# Fitting a minibinder to the charged loops of a DUF4326 protein

A surface of basic side chains and exposed loops poses a problem of balance. Its charges can be paired, but only at the cost of displacing water, while its glycines and small nonpolar residues offer little to grip. Such a site occurs on the target here, a DUF4326 domain-containing protein from an unclassified member of the Caudoviricetes.

Target sequence: MTAKGRVLNMKRDGYPADAVCIDRGTAYGNPYVIGVHGKTRDEVCDLHMEYARKRAAENPAWLEYLRGKDIVCYCKPKRCHGDNYTILLYGDAS

Starting minibinder, 88 residues: GPPIERYRALVVDAKTGEIIKKDMDFEAEDMDDMNDKSDELIVKTVMAQGYYDIWAMRSKPDSKGNVRVNVMVDGIFKFIAFIIHLNQ

The predicted pose of the binder on its target:
């Protein structure tokens, strides 16, 4: 019933009033850093997917808080850890 | 040419203001690239101080594009990084 939340770029798309920031330093940041934990954006986003699965399994409310809300980062249109939240919440993004 | 933005990073002790590392210059094509490159520089600087459990909490950019990063190590606020936008 709830509309699917979007992954927005804060600079490109703005910051809607009830959007959740997922940038580093929030509860939804990607803890993995390019050049430290992986060589590429894909590698650190893949690490984040496994991290997010585990965290959501341990505390489903953490992930469910994002359901139906826009989430904002600086990443889009590049691959973003926010895409992982969309996959986990809504399944494959079709 | 391309829209290349230039930045300078600095890491200081949060309590004393002592400079840990300065003049870490880099170029970035957009804010996401800036965040990634500055995160790498900050985390590596703090790791060189002997810390492992590092969590960087960055501000939104100010009107000049400058960013402050509060760095938690082992759950304690221990370092501040400043990222200075050098382009006009």
């Amino acid at each position: 019933m709830t509309a699917k939340g979007r992954v927005l770029n804060m600079k490109r798309d703005g910051y809607p009033a009830d959007a959740v920031c997922i940038d580093r330093g929030t509860a939804y940041g990607n803890p993995y850093v390019i050049g430290v934990h992986g060589k590429t954006r894909d590698e650190v986003c893949d690490l984040h997917m496994e991290y997010a699965r585990k965290r959501a399994a341990e505390n489903p409310a953490w992930l469910e808080y994002l359901r139906g809300k826009d989430i904002v980062c600086y990443c889009k249109p590049k691959r973003c850890h926010g895409d992982n939240y969309t996959i986990l919440l809504y399944g494959d993004a079709s | 040419g391309p829209p290349i933005e230039r930045y300078r990073a600095l890491v200081v002790d949060a309590k004393t203001g002592e400079i840990i590392k300065k003049d870490m210059d880099f170029e970035a094509e957009d804010m996401d690239d800036m965040n990634d490159k500055s995160d790498e520089l900050i985390v590596k600087t703090v790791m060189a101080q002997g810390y492992y459990d590092i969590w960087a909490m960055r501000s939104k950019p100010d009107s000049k594009g400058n960013v402050r990063v509060n760095v938690m190590v082992d759950g304690i606020f221990k370092f501040i990084a400043f990222i200075i936008h050098l382009n006009q």

The binder's first helix presents acidic groups to target Arg24, Arg41 and Lys78 and runs along the target's Val33–Val36 loop. Its third strand lies near target Arg24. Every structure and binding outcome described here is computed rather than measured. Each mutant is compared with its parent, the best design up to that point.

## Glu40→Asp

Glu40, on the binder's first helix, rests against target Gly35. With aspartate, predicted binding is weaker, and the parent is kept. The model cannot place this mutant reliably, but a side chain one methylene shorter may fail to reach the loop.

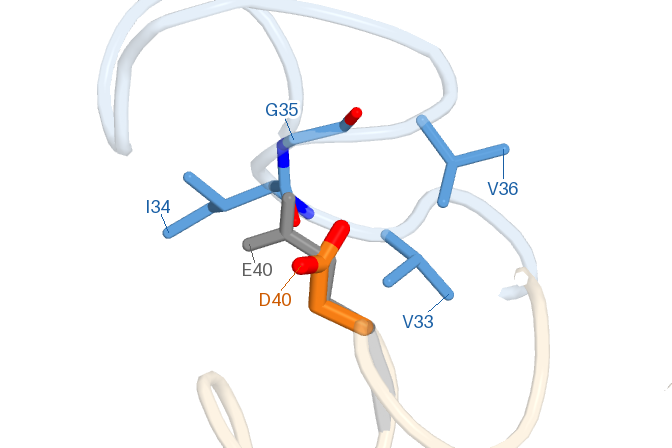
Glu40→Asp overlaid on the parent's pose, with the old side chain gray, the new one orange, and target Val33, Ile34, Gly35 and Val36 blue. Each close-up shows one of several predicted models, with close polar atoms joined by dashes; a bond that most other predictions lack is treated as absent in the text.

## Met31→Tyr + Ala56→Ile + Arg58→Pro

Helix residue Met31 contacts target Tyr74, while Ala56 and Arg58, on the third strand, graze target Arg24 and Asp23, respectively. The combination is computed to be highly favorable and becomes the parent.

Tyr31 spans target Lys11 and Tyr74, and Ile56 makes a backbone-to-backbone hydrogen bond with target Gly25. Binder Pro58 and Asn35 both settle against target Arg24. The aromatic ring offers a broader face, and isoleucine and proline may restrain the strand, although this mutant cannot separate their contributions.

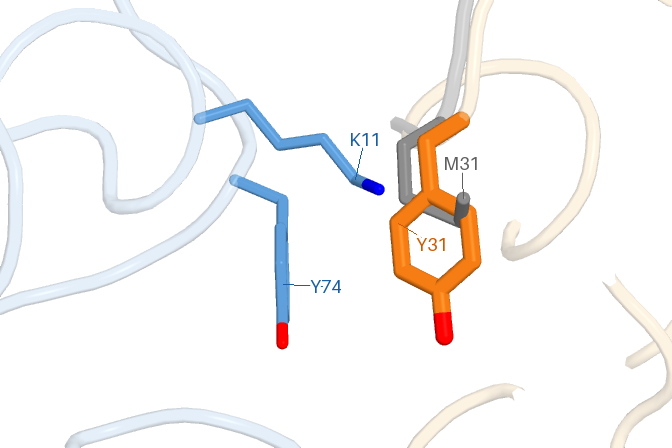
Met31→Tyr beside target Lys11 and Tyr74.

## Val43→Ser

Val43 of the helix makes a nonpolar contact with target Val36. The serine mutant is far less likely to bind, by the model, and yields no dependable complex. A small hydroxyl-bearing side chain presumably makes a poor partner for the target's valine.

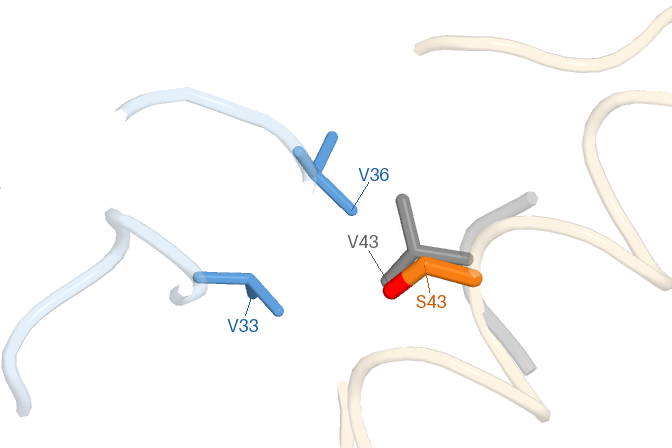
Val43→Ser with target Val33 and Val36.

## Ile56→Pro + Pro58→Arg + Phe77→Leu

Ile56 hydrogen-bonds to target Gly25, Pro58 lies against target Arg24, and Phe77, on the fifth strand, has no lasting target contact. Predicted binding is much weaker.

Binder Pro56 and Trp55 now engage target Arg24, but Arg58 only skims the surface, and the helix loses packing against target Arg24 and Ile34. The backbone bond to target Gly25 also disappears, plausibly because proline lacks an amide hydrogen or distorts the strand.

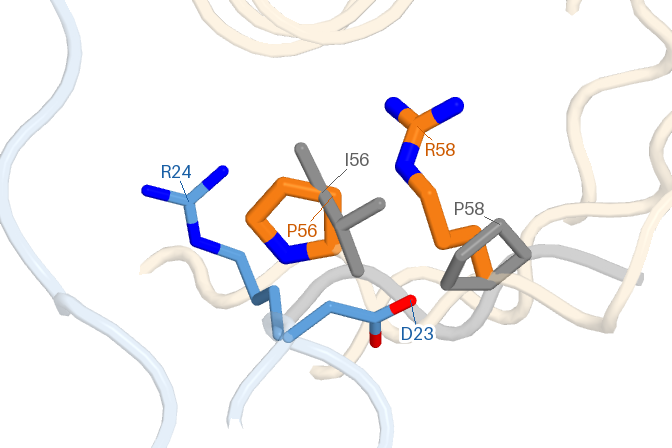
Pro58→Arg and Ile56→Pro near target Asp23 and Arg24.

## Glu40→Ser

This mutation shortens and neutralizes the glutamate that meets target Gly35. It is computed to be unfavorable. Ser40 hardly reaches the target's Val33–Val36 loop. Since aspartate keeps the charge and also falls behind, length seems to matter here.

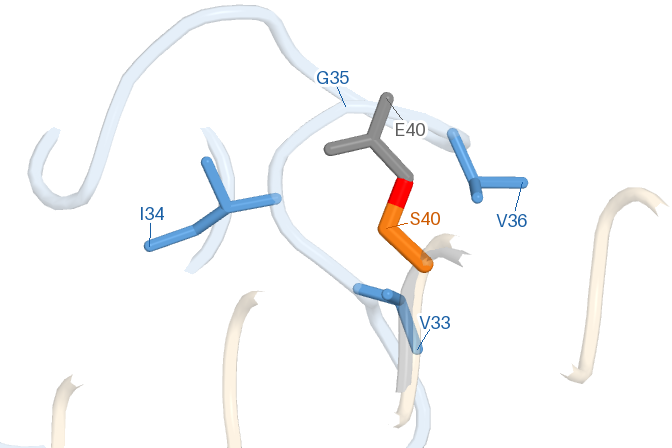
Glu40→Ser along the target's Val33–Val36 loop.

## Pro58→Arg

Pro58, which leans on target Arg24, reverts to its starting identity. By the model, binding becomes far less likely. Arg58 makes only glancing contact with target Asp23 and Arg24. Binder Ile56 gains packing on that arginine, while binder Asn35 loses it. Proline thus matters in its own right, perhaps by stiffening the strand and keeping a second positive charge away from target Arg24.

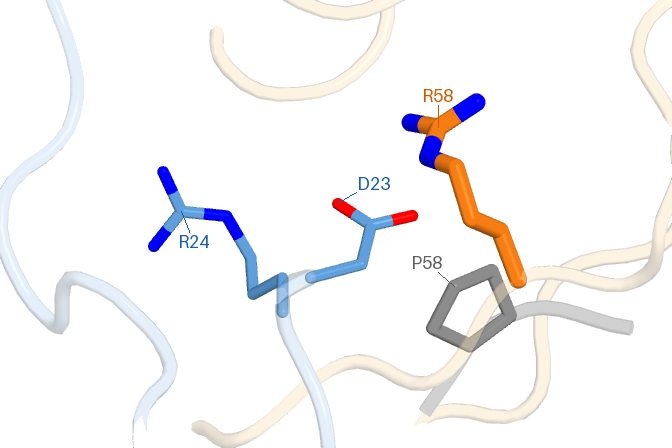
Pro58→Arg beside target Asp23 and Arg24.

## Asn35→Ser

Asn35 of the helix both hydrogen-bonds to target Arg24 and lies against it. Serine weakens predicted binding. It scarcely meets the arginine, and binder Tyr31 loses contact with target Lys11, suggesting that the longer amide helps seat this part of the helix.

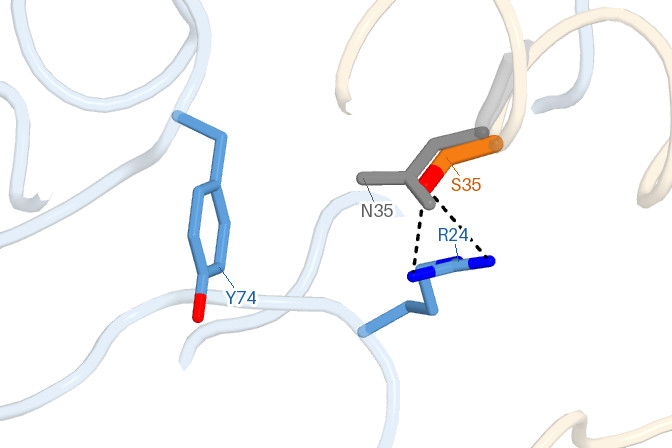
Asn35→Ser with target Arg24 and Tyr74.

## Asp32→Ile + Ile56→Glu + Pro58→Glu

Helix residue Asp32 forms salt bridges with target Arg41 and Lys78 and touches target Tyr74 and Cys75. Ile56 and Pro58 engage target Gly25 and Arg24. Replacing all three is computed to be strongly unfavorable, and no convincing arrangement emerges. With helix and strand altered together, the cause cannot be assigned.

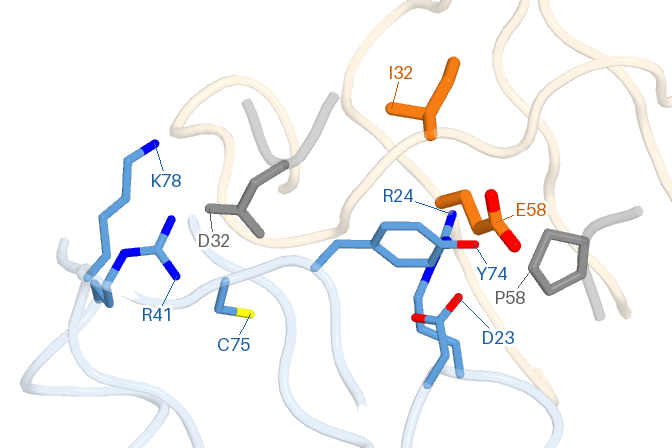
Asp32→Ile and Pro58→Glu overlaid on the parent's pose, with target Asp23, Arg24, Arg41, Tyr74, Cys75 and Lys78.

## Tyr31→Met + Trp55→Arg + Ile56→Pro

Tyr31 covers target Lys11 and Tyr74, while strand residues Trp55 and Ile56 meet target Gly25. This mutant's predicted binding is far weaker. The binder shifts, Met31 keeps only target Tyr74, and Arg55 and Pro56 make little contact. Loss of the strand's backbone hydrogen bond may contribute.

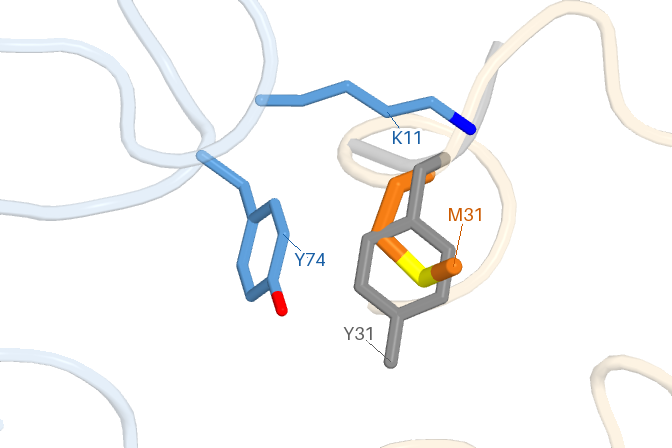
Tyr31→Met near target Lys11 and Tyr74.

## Ile19→Val + Tyr31→Met + Ile56→Ala

Loop residue Ile19 has no persistent target contact, whereas Tyr31 touches target Lys11 and Tyr74 and Ile56 bonds to target Gly25. The model finds the mutant much less likely to bind. Both the target Lys11 contact and the backbone bond vanish. Alanine retains an amide hydrogen, so isoleucine may help by favoring an extended strand, though its effect is not isolated.

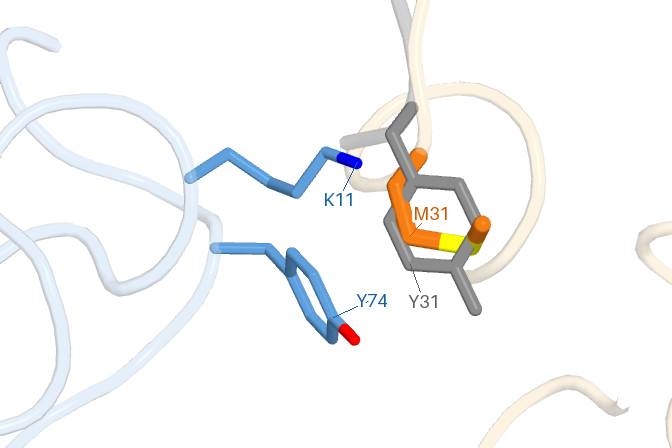
Tyr31→Met with target Lys11 and Tyr74.

## Tyr31→Met + Glu40→Ser + Trp55→Lys

In the parent, Tyr31 meets target Lys11 and Tyr74, Glu40 meets target Gly35, and Trp55 meets target Gly25. Together the mutations weaken predicted binding. Met31 misses target Lys11, and Ser40 and Lys55 only brush their loops. Glu40→Ser is unfavorable alone, so little can be inferred about the other two.

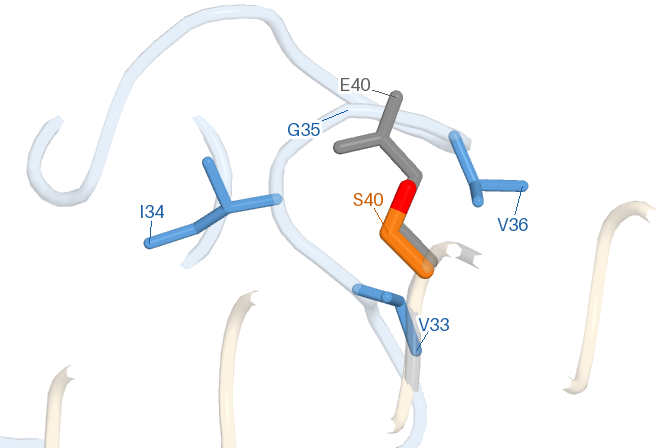
Glu40→Ser beside target Val33, Ile34, Gly35 and Val36.

## Asp33→Pro

Asp33 sits in the first helix, in marginal contact with target Lys78. Proline here is computed to be very unfavorable, leaving the binder without a reliable placement. With so little contact to lose, the likelier cause is distortion of the helix that carries the neighboring interface residues.

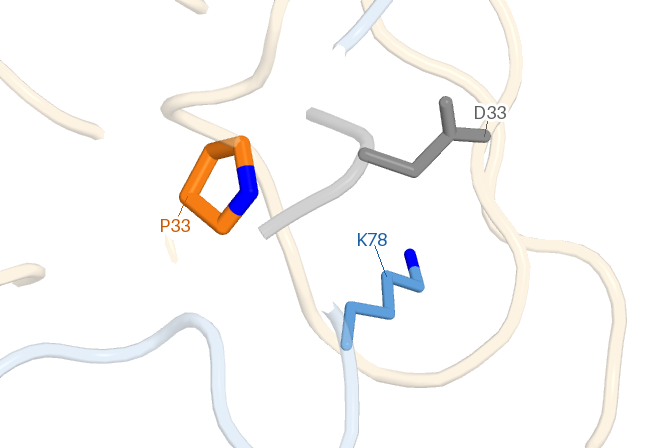
Asp33→Pro overlaid on the parent's pose, near target Lys78.

## Trp55→Lys

Trp55 rests on target Gly25. The lysine mutant is more likely to bind, by the model, and becomes the parent.

Lys55 keeps that contact while its neighbors rearrange. Binder Ile56 and Ser59 engage target Arg24, and binder Pro58 moves from that arginine to target Gly25. The helix gives up some packing on target Val33 and Val36. Removing the bulky indole may let the strand settle more comfortably.

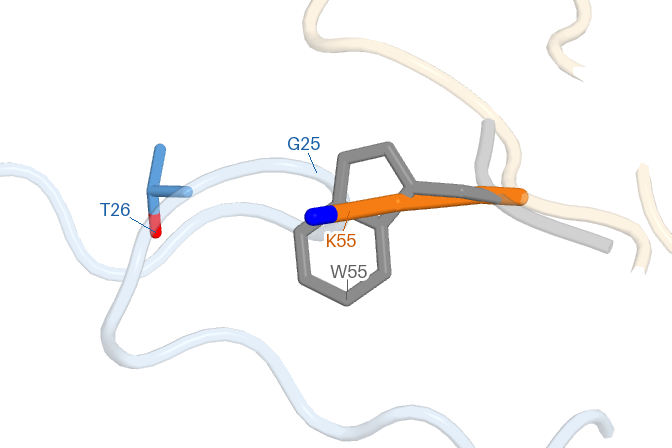
Trp55→Lys with target Gly25 and Thr26.

## Lys15→Arg

Lys15 lies in a binder loop with no sustained target contact. Predicted binding is essentially unchanged, and the mutation is not carried forward. Arginine preserves the charge and likewise stays clear of the interface.

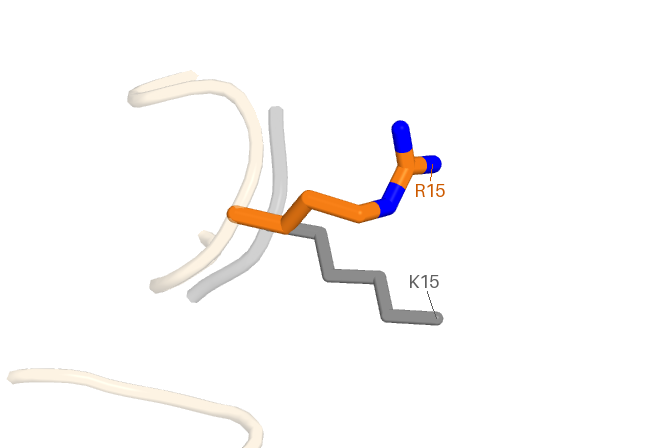
Lys15→Arg, with no target residue close enough to draw.

## Asp32→Thr + Lys44→Thr + Met57→Gln

Asp32 pairs with target Arg41 and Lys78, helix residue Lys44 hydrogen-bonds to the backbone of target Gly35, and strand residue Met57 grazes target Arg24 and Gly25. Binding is far less likely, by the model, which finds no trustworthy complex. Two β-branched threonines could destabilize the helix, but no single mutation can be blamed.

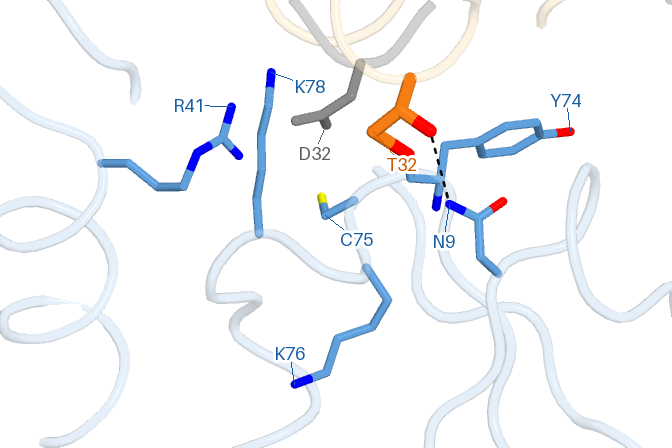
Asp32→Thr among target Asn9, Arg41, Tyr74, Cys75, Lys76 and Lys78.

## Asp32→Ser

Here Asp32, the salt-bridge partner of target Arg41 and Lys78, is replaced alone. The change is computed to be about neutral, and the parent stays.

Ser32 hydrogen-bonds to target Arg41, and binder Lys44 regains contact with target Val36. The salt bridges therefore appear dispensable. The earlier isoleucine and threonine mutants may have suffered from β-branching or from their accompanying mutations.

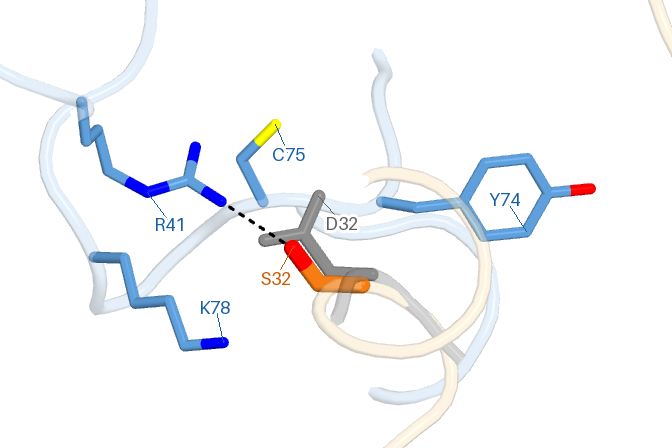
Asp32→Ser with target Arg41, Tyr74, Cys75 and Lys78.

## Asp36→Asn

Asp36 of the helix touches target Ile34 and forms a salt bridge with target Arg41. Predicted binding is stronger with the amide, and this mutant becomes the parent.

Asn36 keeps the packing but loses the salt bridge. Binder Asp39, Met57 and Pro58 gain contact with target Val33, Gly25 and Arg24, respectively, while some contacts lapse, including binder Ser59's hydrogen bond. A neutral residue may cost less to desolvate, or may ease repulsion along this acidic helix.

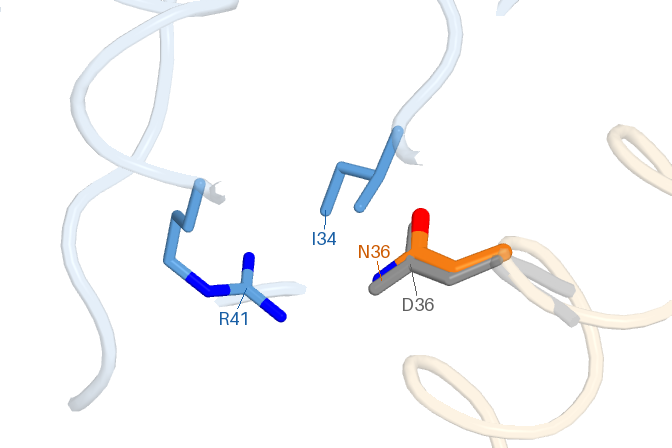
Asp36→Asn beside target Ile34 and Arg41.

## Asn35→Asp + Glu40→Trp + Pro58→Trp

Asn35 and Pro58 both contact target Arg24, and Glu40 lies on target Gly35. The combination is computed to be strongly unfavorable and gives no well-defined complex. Two large indoles may crowd the interface, but there are no reliable contacts to confirm this.

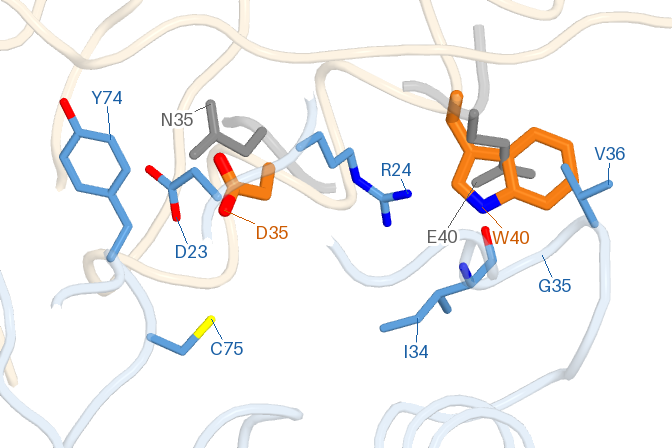
Glu40→Trp and Asn35→Asp with target residues including Arg24, Ile34, Gly35, Val36 and Tyr74.

## Lys44→Phe

In the current parent, Lys44 lies against target Val36. Phenylalanine makes predicted binding much weaker, and the binder's position becomes uncertain. A rigid ring may fit poorly where lysine offers a flexible chain and a polar tip.

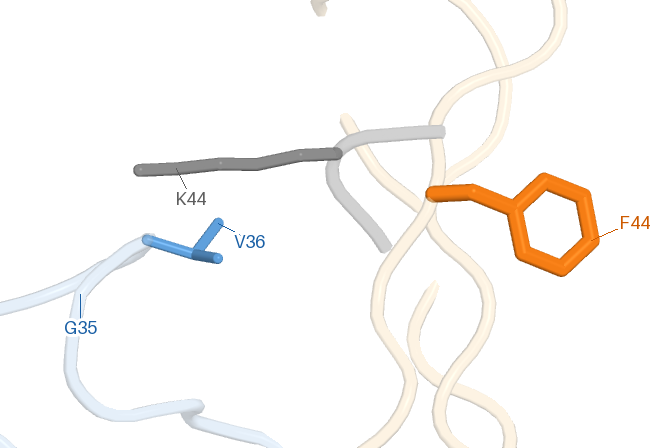
Lys44→Phe overlaid on the parent's pose, with target Gly35 and Val36.

## What the target asks of a binder

The best design carries Met31→Tyr + Asp36→Asn + Trp55→Lys + Ala56→Ile + Arg58→Pro. Its predicted binding is far stronger than that of the starting design, and its interface is modelled with confidence.

Final sequence: GPPIERYRALVVDAKTGEIIKKDMDFEAEDYDDMNNKSDELIVKTVMAQGYYDIKIMPSKPDSKGNVRVNVMVDGIFKFIAFIIHLNQ

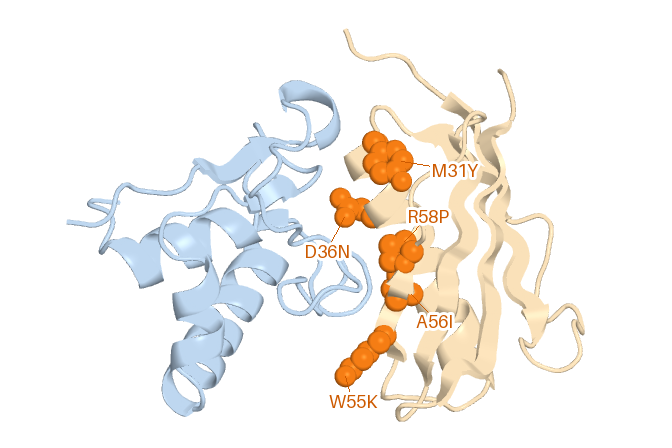
The final complex, with the target pale blue, the binder pale orange, and side chains that differ from the start as orange spheres.

The predictions favor a helix and a strand that converge on target Arg24. From the helix, Asn35 supplies a hydrogen bond and Asp39 a salt bridge. From the strand, Ile56 and Pro58 supply nonpolar packing, while Met57 and the Ile56 backbone engage target Gly25. Lysine is preferred to tryptophan at binder position 55.

Along the target's Val33–Val36 loop, the model favors a binder with neutral Asn36, long Glu40, nonpolar Val43 and flexible Lys44. At the helix's other end, aromatic Tyr31 covers target Lys11 and Tyr74, although its separate worth is untested. Binder Asp30 and Asp32 pair with the target's basic residues, but serine serves about equally well at position 32.

The predictions argue against shortening binder residues 35 or 40, and against serine at 43, phenylalanine at 44, arginine at 58 or proline at helix position 33. Proline at 56 is also suspect, though tested only in combination. Basic as this site is, close fit and a suitable backbone shape appear to count for more than pairing every charge.